# Designing a minibinder for Marinomonas YwnH

The target is the putative phosphinothricin acetyltransferase YwnH from Marinomonas.

Target sequence: MVFSLRVATIDDVPDILAIYRQGDDFALSGDRNKDINLIDVMEWVESATPERPMFVVSAGGEVIGWGALEPFYGLPSFDMAAEVSVYLLPQWRGKGAAAAFIQYLADHKDALHFSHLVAYIYARNTLSLRFFKKQGFESWGVLPKIASCQELQEDVFLLGRVFC

Starting binder: MKKSKEEQWADMLDALLAKMKKYKRTDRRAFNRYDRLFEKYVRRRFEQNGGDDESIEAAAYFLKRRAGIIA

Predicted complex (target, then binder):
């Protein structure tokens, strides 16, 4: 199975939205609200930078996932740290696409200007926790009951990986 | 069934025009932001179909006029 990565463009906005809406409760983001619309995704794509881009993941010429790097915290002391997220269509999970994305980031870390990646994962998202740990991420902390989701409070794991 | 590429582009442009209309008289900064995005999306779409600068400008003007954003 061959997966390709490229920087997202405005042409990808509808596919990104569709994947987000089919995104399960297991996505890296804490928001399962389906109020996200085309304008929101357009703004995400337009806010991306060369060092903190959005990416699409493709298989066989079809966009099957997307990922992003975001600033970690927003202070100059943290500019070598990035938050990572990845979303896949349900039928494409467990087929190596997310691993290919992490490897792509590792291969391009100098151009993307990071030495640390962090991921915020809901505690109930055991698949994502297992995936990131398999990719060399470690638990750096737990944020107790920090996320509100559909009237429930959720713990969030802070996973991190150092890249040499 | 997935929408066609043309339908997807129509939805995107319509969403931007709706934002521009919403803010036209209430928030100049928001209007200007969505106007810039609209112009960028129109240009991208028409360049993909071989459009030149003149046809792109005409398309943007026509769409804004039809949406009631300009006279």
């Amino acid at each position: 199975m061959v997966f390709s990565l490229r920087v997202a463009t405005i042409d990808d906005v509808p596919d990104i939205l569709a994947i987000y809406r089919q995104g399960d409760d297991f996505a890296l983001s804490g928001d399962r609200n389906k109020d996200i619309n085309l304008i929101d995704v357009m703004e995400w794509v337009e806010s991306a930078t060369p060092e903190r881009p959005m990416f699409v993941v493709s298989a066989g010429g079809e966009v099957i996932g997307w990922g992003a790097l975001e600033p970690f915290y927003g202070l100059p002391s943290f500019d070598m740290a990035a938050e990572v997220s990845v979303y896949l269509l349900p039928q494409w999970r467990g087929k190596g696409a997310a691993a290919a994305f992490i490897q792509y980031l590792a291969d391009h870390k100098d151009a993307l200007h990071f030495s640390h990646l962090v991921a915020y994962i809901y505690a109930r998202n055991t698949l994502s926790l297992r995936f990131f740990k398999k990719q060399g991420f470690e638990s750096w902390g737990v944020l107790p009951k920090i996320a509100s989701c559909q009237e429930l409070q959720e713990d969030v794991f802070l996973l991190g990986r150092v890249f040499c | 069934m997935k929408k066609s590429k043309e339908e997807q582009w129509a939805d995107m442009l319509d969403a931007l025009l709706a934002k521009m209309k919403k803010y036209k008289r209430t928030d100049r900064r928001a209007f200007n932001r969505y106007d810039r995005l609209f112009e960028k999306y129109v240009r991208r779409r028409f360049e993909q179909n071989g459009g030149d600068d003149e046809s792109i400008e005409a398309a943007a003007y026509f769409l804004k006029r039809r949406a009631g954003i300009i006279a």

All structures and binding outcomes here are computed predictions, not experimental measurements.

## Design 1

What happens when the binder takes three mutations: lysine 2 to arginine, tyrosine 41 to arginine and arginine 44 to asparagine?

The design ranks far worse than the parent sequence (the best so far), and no reliable complex is predicted. In the parent sequence, Lys2 forms a salt bridge with target Asp15, Tyr41 rests on target Ile10 and Met42, and Arg44 touches Ile10 while pairing with target Asp11. Placing a charge against nonpolar residues or removing the Asp11 pairing could each hurt, but their effects cannot be separated.

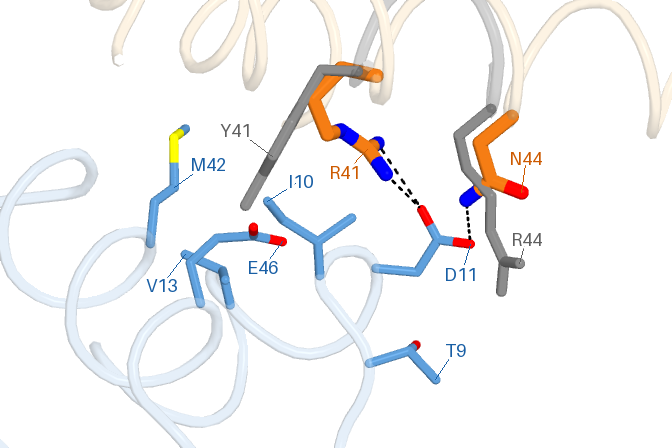
Tyrosine 41 to arginine and arginine 44 to asparagine, with old side chains gray, new ones orange and target residues, including Ile10, Asp11 and Met42, blue. Here and below, any dashes link polar atoms that lie close in one sampled model; the text follows the consensus of the predictions, so the two can differ.

## Design 2

How does binder leucine 37 to asparagine fare?

It underperforms badly in silico. Leu37, on the second helix, lies against target Glu46, whereas the asparagine version has no dependable bound arrangement. A short, polar amide probably cannot replace leucine's hydrophobic surface.

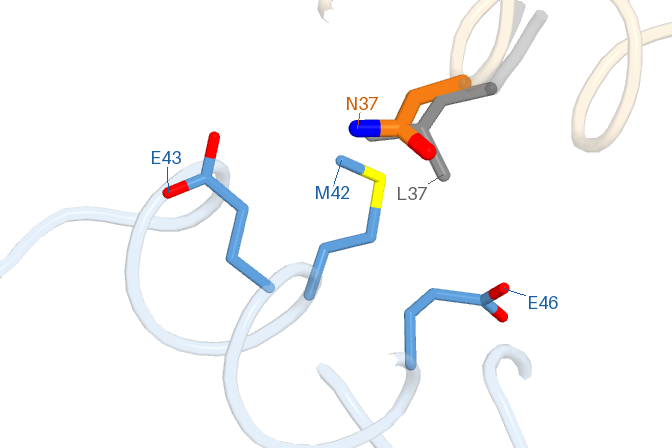
Leucine 37 to asparagine, with target Met42, Glu43 and Glu46.

## Design 3

What does binder tyrosine 41 to leucine do?

This design ranks better and becomes the parent sequence. Leu41 keeps the contact with target Ile10 but loses Met42. Binder Arg44 trades its contact with Ile10 for packing and a hydrogen bond with target Thr9. Leucine suits a nonpolar neighbor like Ile10, and the new Arg44 contacts may contribute.

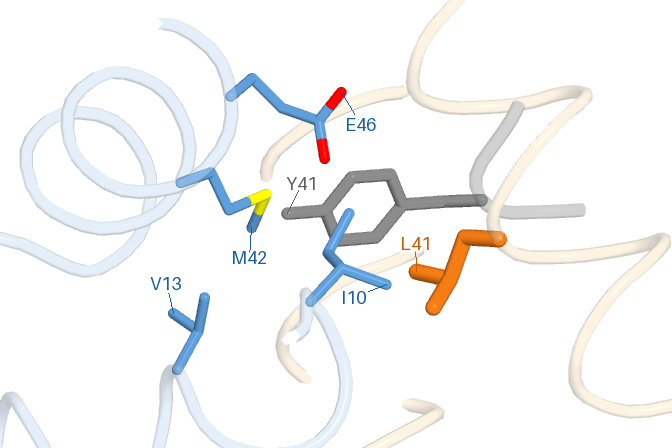
Tyrosine 41 to leucine, with target Ile10, Val13, Met42 and Glu46.

## Design 4

What follows from leucine 16 to valine in the binder's first helix?

The mutation outperforms the parent sequence in silico and is carried forward. Val16 touches target Ile39 and Met42 just as leucine does, and binder Leu37 now reaches Met42 too. The smaller hydrophobic side chain may let the two binder helices settle more snugly around that methionine.

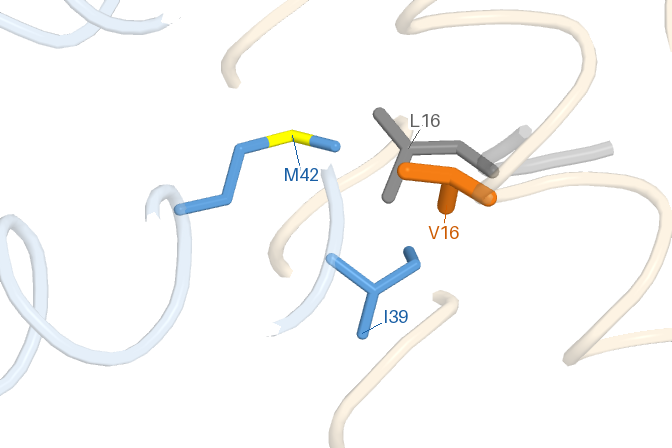
Leucine 16 to valine, with target Ile39 and Met42.

## Design 5

How does binder arginine 33 to leucine compare?

It ranks worse and is dropped. Both side chains only graze target Glu43, so direct contacts explain little. A positive charge near this acidic residue may help even without a steady salt bridge.

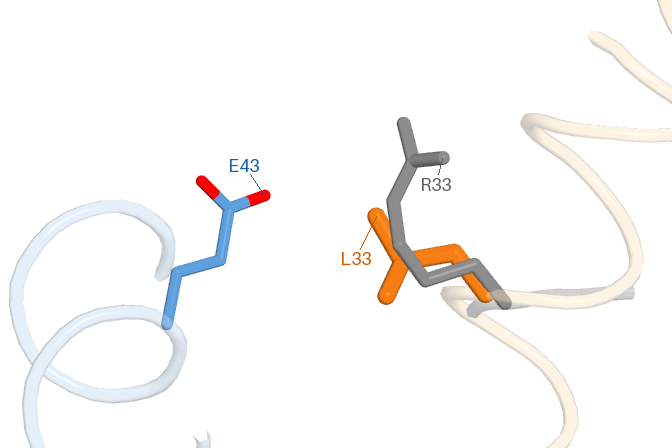
Arginine 33 to leucine, with target Glu43.

## Design 6

What comes of binder leucine 41 to alanine?

The result ranks far worse. Leucine sits firmly on target Ile10, while alanine just brushes Ile10 and Met42. Binder Trp9 gains contacts with target Ile10 and Asp11, but these apparently cannot make up for the lost bulk.

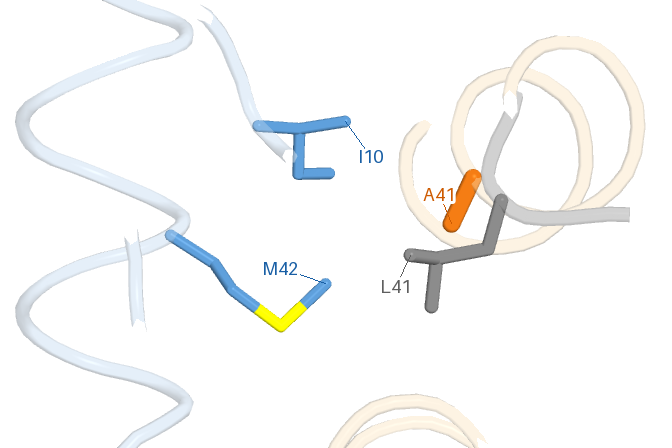
Leucine 41 to alanine, with target Ile10 and Met42.

## Design 7

Does binder lysine 19 to arginine change the ranking?

It ranks about level, so the parent sequence stays. Either residue leans on target Ile39 from the first helix, presumably using the nonpolar stretch of its long side chain.

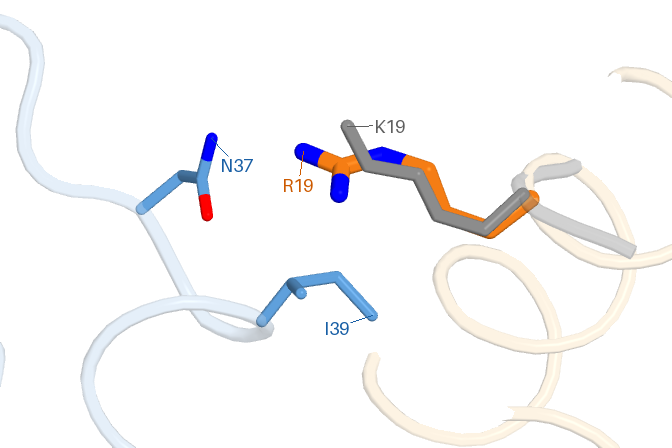
Lysine 19 to arginine, with target Asn37 and Ile39.

## Design 8

How does the binder fare with serine 4 to threonine, leucine 37 to methionine and leucine 41 to tyrosine?

Together they outperform the parent sequence in silico, and all three are kept. Position 4, in a loop, has no lasting target contact either way. Met37 adds target Glu43 to the contacts leucine makes with Met42 and Glu46, and the restored Tyr41 spans Ile10 and Met42. Binder Trp9 gains contacts with target Ile10 and Asp11.

Meanwhile, binder Lys2 loses its salt bridge to target Asp15, Lys40 its packing on target Glu46, and Arg44 its hydrogen bond to target Thr9. Broader packing may outweigh these losses, though no single mutation can take the credit.

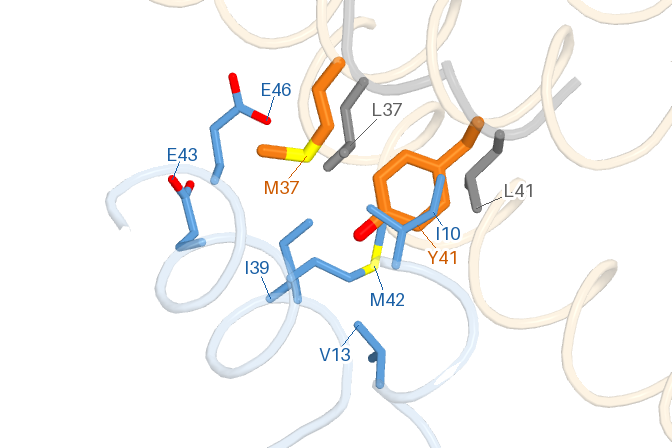
Leucine 37 to methionine and leucine 41 to tyrosine, with target Ile10, Met42, Glu43 and Glu46.

## Design 9

What is the effect of binder tyrosine 41 to histidine?

This design underperforms by a wide margin. Histidine only skims target Ile10 and Met42, and binder Trp9 loses its packing on target Ile10 and Asp11, although Arg44 regains its hydrogen bond to target Thr9. The smaller, more polar ring seems a poor cover for this hydrophobic patch.

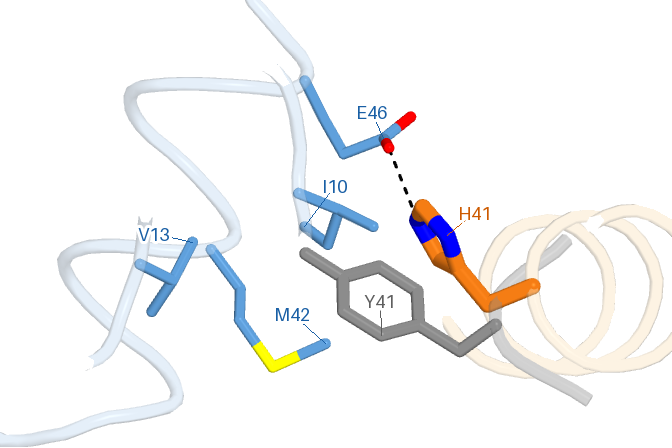
Tyrosine 41 to histidine, with target Ile10, Val13, Met42 and Glu46.

## Design 10

Where does binder arginine 33 to lysine rank?

It roughly ties with the parent sequence and is not adopted. Lysine, like arginine, makes only glancing contact with target Glu43. Since leucine underperforms here, charge plausibly matters more than exact shape.

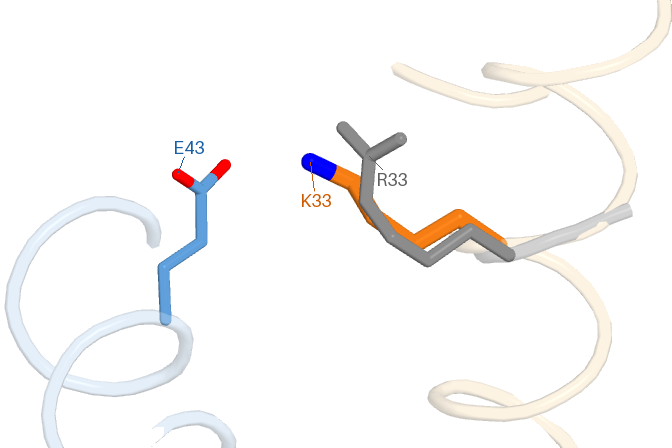
Arginine 33 to lysine, with target Glu43.

## Design 11

What happens with alanine 10 to tyrosine in the binder's first helix?

The design ranks worse. Neither residue steadily touches the target. Binder Arg33 gains a salt bridge to target Glu43, but Met37 loses its packing on target Met42 and Glu43, suggesting that the large ring disturbs the interface indirectly.

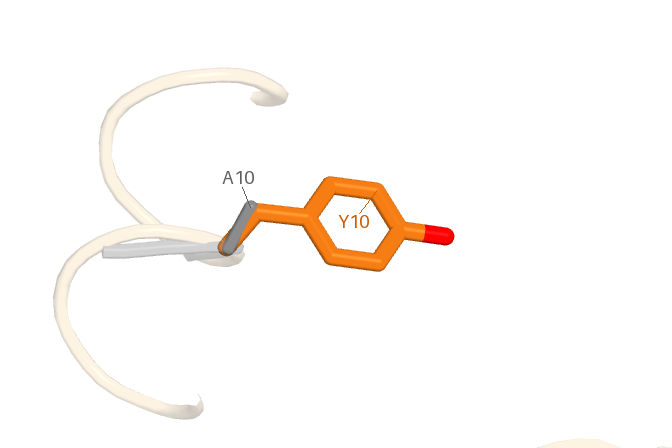
Alanine 10 to tyrosine, with no target residue near enough to be drawn.

## Design 12

What if the binder combines lysine 5 to arginine, alanine 10 to tyrosine and aspartate 52 to lysine?

The combination underperforms in silico. Arg5 makes a new hydrogen bond to the backbone of target Asp11, while binder positions 10 and 52 still lack stable target contacts. Binder Tyr41 and Arg44 gain hydrogen bonds to target Glu46 and Thr9, respectively, but Met37 loses target Glu43. Tyr10 may be responsible, given its result alone; the other mutations do not rescue it.

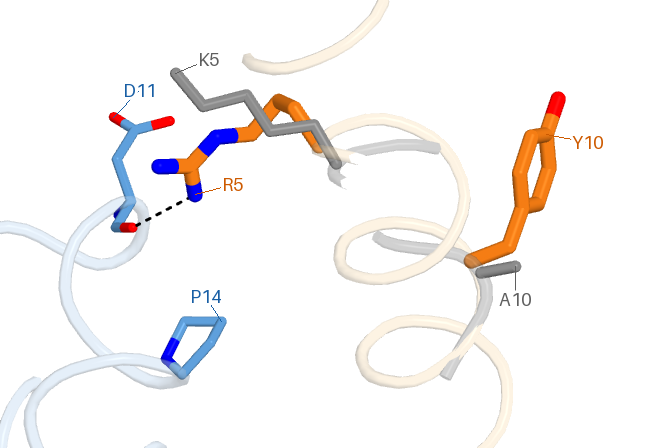
Lysine 5 to arginine and alanine 10 to tyrosine, with target Asp11 and Pro14.

## Design 13

How does binder tyrosine 41 to lysine perform?

It ranks far worse. Tyrosine covers target Ile10 and Met42, but with lysine the complex cannot be modelled with confidence. Burying a charge against these nonpolar residues is likely to be costly.

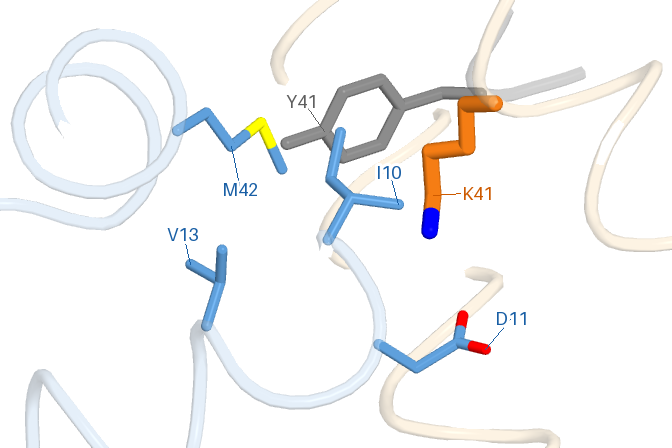
Tyrosine 41 to lysine, with target Ile10, Asp11, Val13 and Met42.

## Design 14

What does binder tyrosine 41 to phenylalanine bring?

The parent sequence ranks better than this design. Phe41 still contacts target Ile10 and Met42, but binder Trp9 loses target Ile10 and Asp11, and Arg44 shifts from Ile10 to target Thr9. The hydroxyl may help position the ring and its neighbors in this background. It is not a general requirement, since leucine outranks tyrosine in design 3.

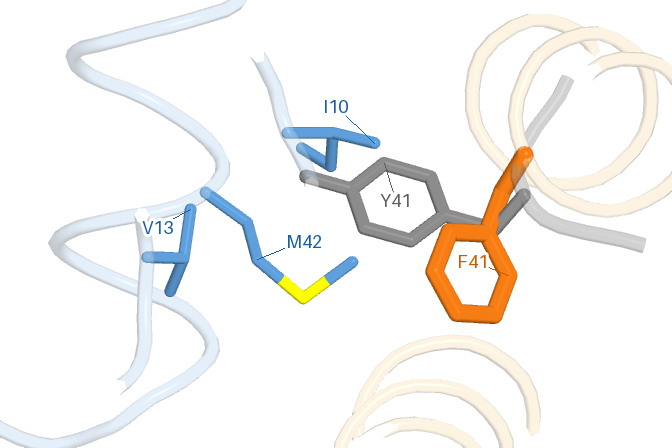
Tyrosine 41 to phenylalanine, with target Ile10, Val13 and Met42.

## Design 15

How does the binder's own aspartate 11 to glutamate turn out?

It underperforms in silico. Both acidic side chains sit at the fringe of target Leu38, so the contacts do not explain the drop.

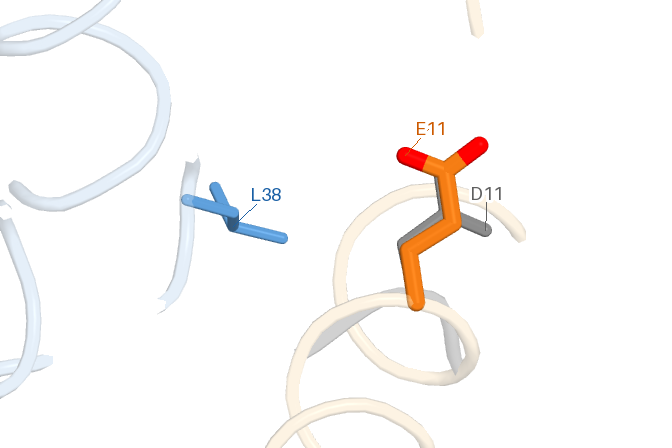
Binder aspartate 11 to glutamate, with target Leu38.

## Design 16

What results from binder glutamine 8 to glutamate, glutamine 48 to threonine and isoleucine 69 to valine?

This set ranks worse. Glu8 retains the contact with target Pro14, Thr48 loses glutamine's hydrogen bond to target Asp11, and loop position 69 has no steady target contact. Binder Trp9 swaps packing for a hydrogen bond with Asp11, Arg33 pairs with target Glu43, and Tyr41 hydrogen-bonds to target Glu46. The lost Gln48 bond or the added negative charge near an acidic surface could be the cause, but neither is isolated.

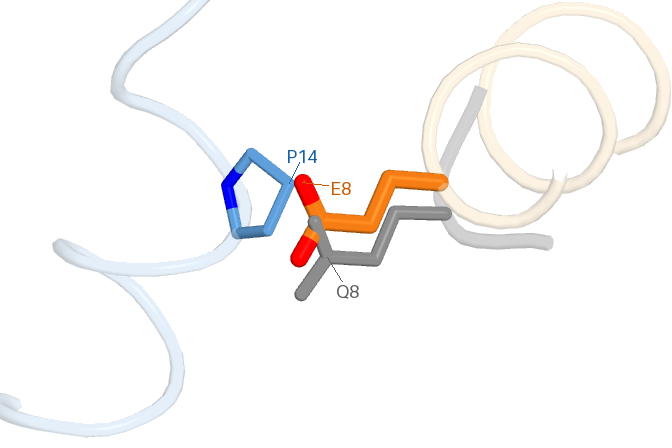
Glutamine 8 to glutamate, with target Pro14.

## Design 17

Where does the binder land with valine 16 to threonine, lysine 40 to valine and tyrosine 41 to phenylalanine?

It ranks far worse, with no trustworthy predicted complex. In the parent sequence, Val16 contacts target Met42, Lys40 touches target Ile10 and pairs with Glu46, and Tyr41 covers Ile10 and Met42. Phe41 alone costs less, so a polar group at position 16, the missing lysine, or both probably add to the damage.

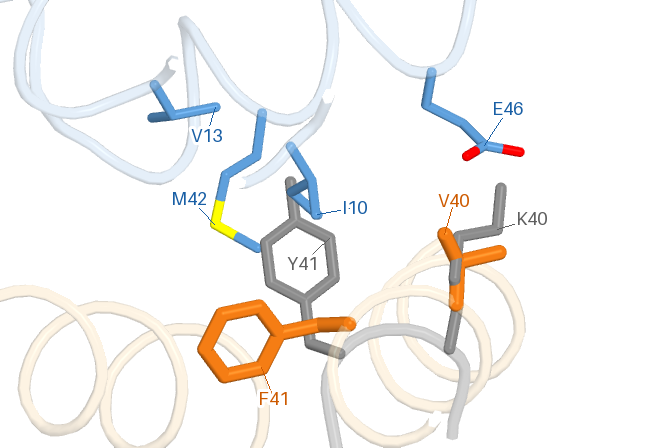
Tyrosine 41 to phenylalanine and lysine 40 to valine, with target Ile10, Met42 and Glu46.

## The final design and what the target wants

Design 8 is the best overall and ranks far better than the start, with a confidently predicted interface. It carries serine 4 to threonine, leucine 16 to valine and leucine 37 to methionine, with position 41 back at tyrosine.

Final binder: MKKTKEEQWADMLDAVLAKMKKYKRTDRRAFNRYDRMFEKYVRRRFEQNGGDDESIEAAAYFLKRRAGIIA

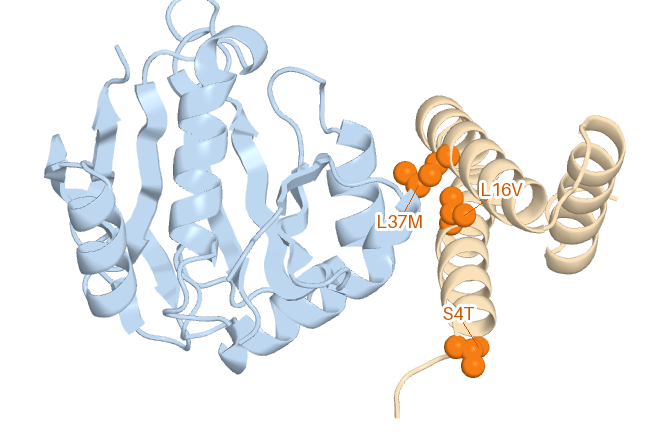
The final complex, with the target pale blue, the binder pale orange and side chains that differ from the start as orange spheres.

The predictions favor hydrophobic cover for the target's helical patch of Ile10, Val13, Pro14, Leu38, Ile39 and Met42. Binder Trp9, Met12, Ala15 and Val16 supply it from the first helix, with valine preferred to leucine at 16. On the second helix, position 37 suits methionine or leucine. Position 41 needs a sizeable, mostly nonpolar side chain, tyrosine or leucine depending on its neighbors.

Around that patch, the favored design meets the target's acidic residues with charged and polar partners: binder Arg44 and Gln48 for target Asp11, binder Tyr34 for target Glu43, and binder Lys40 for target Glu46. These roles come from the modelled contacts and are not tested singly. Arginine and lysine do about equally well at binder positions 19 and 33.

The predictions argue against alanine, histidine or lysine at binder position 41, asparagine at 37, leucine at 33, tyrosine at 10 and glutamate at 11. Phenylalanine at 41 also falls short of tyrosine, and extra hydrogen bonds or salt bridges do not by themselves guarantee a better rank.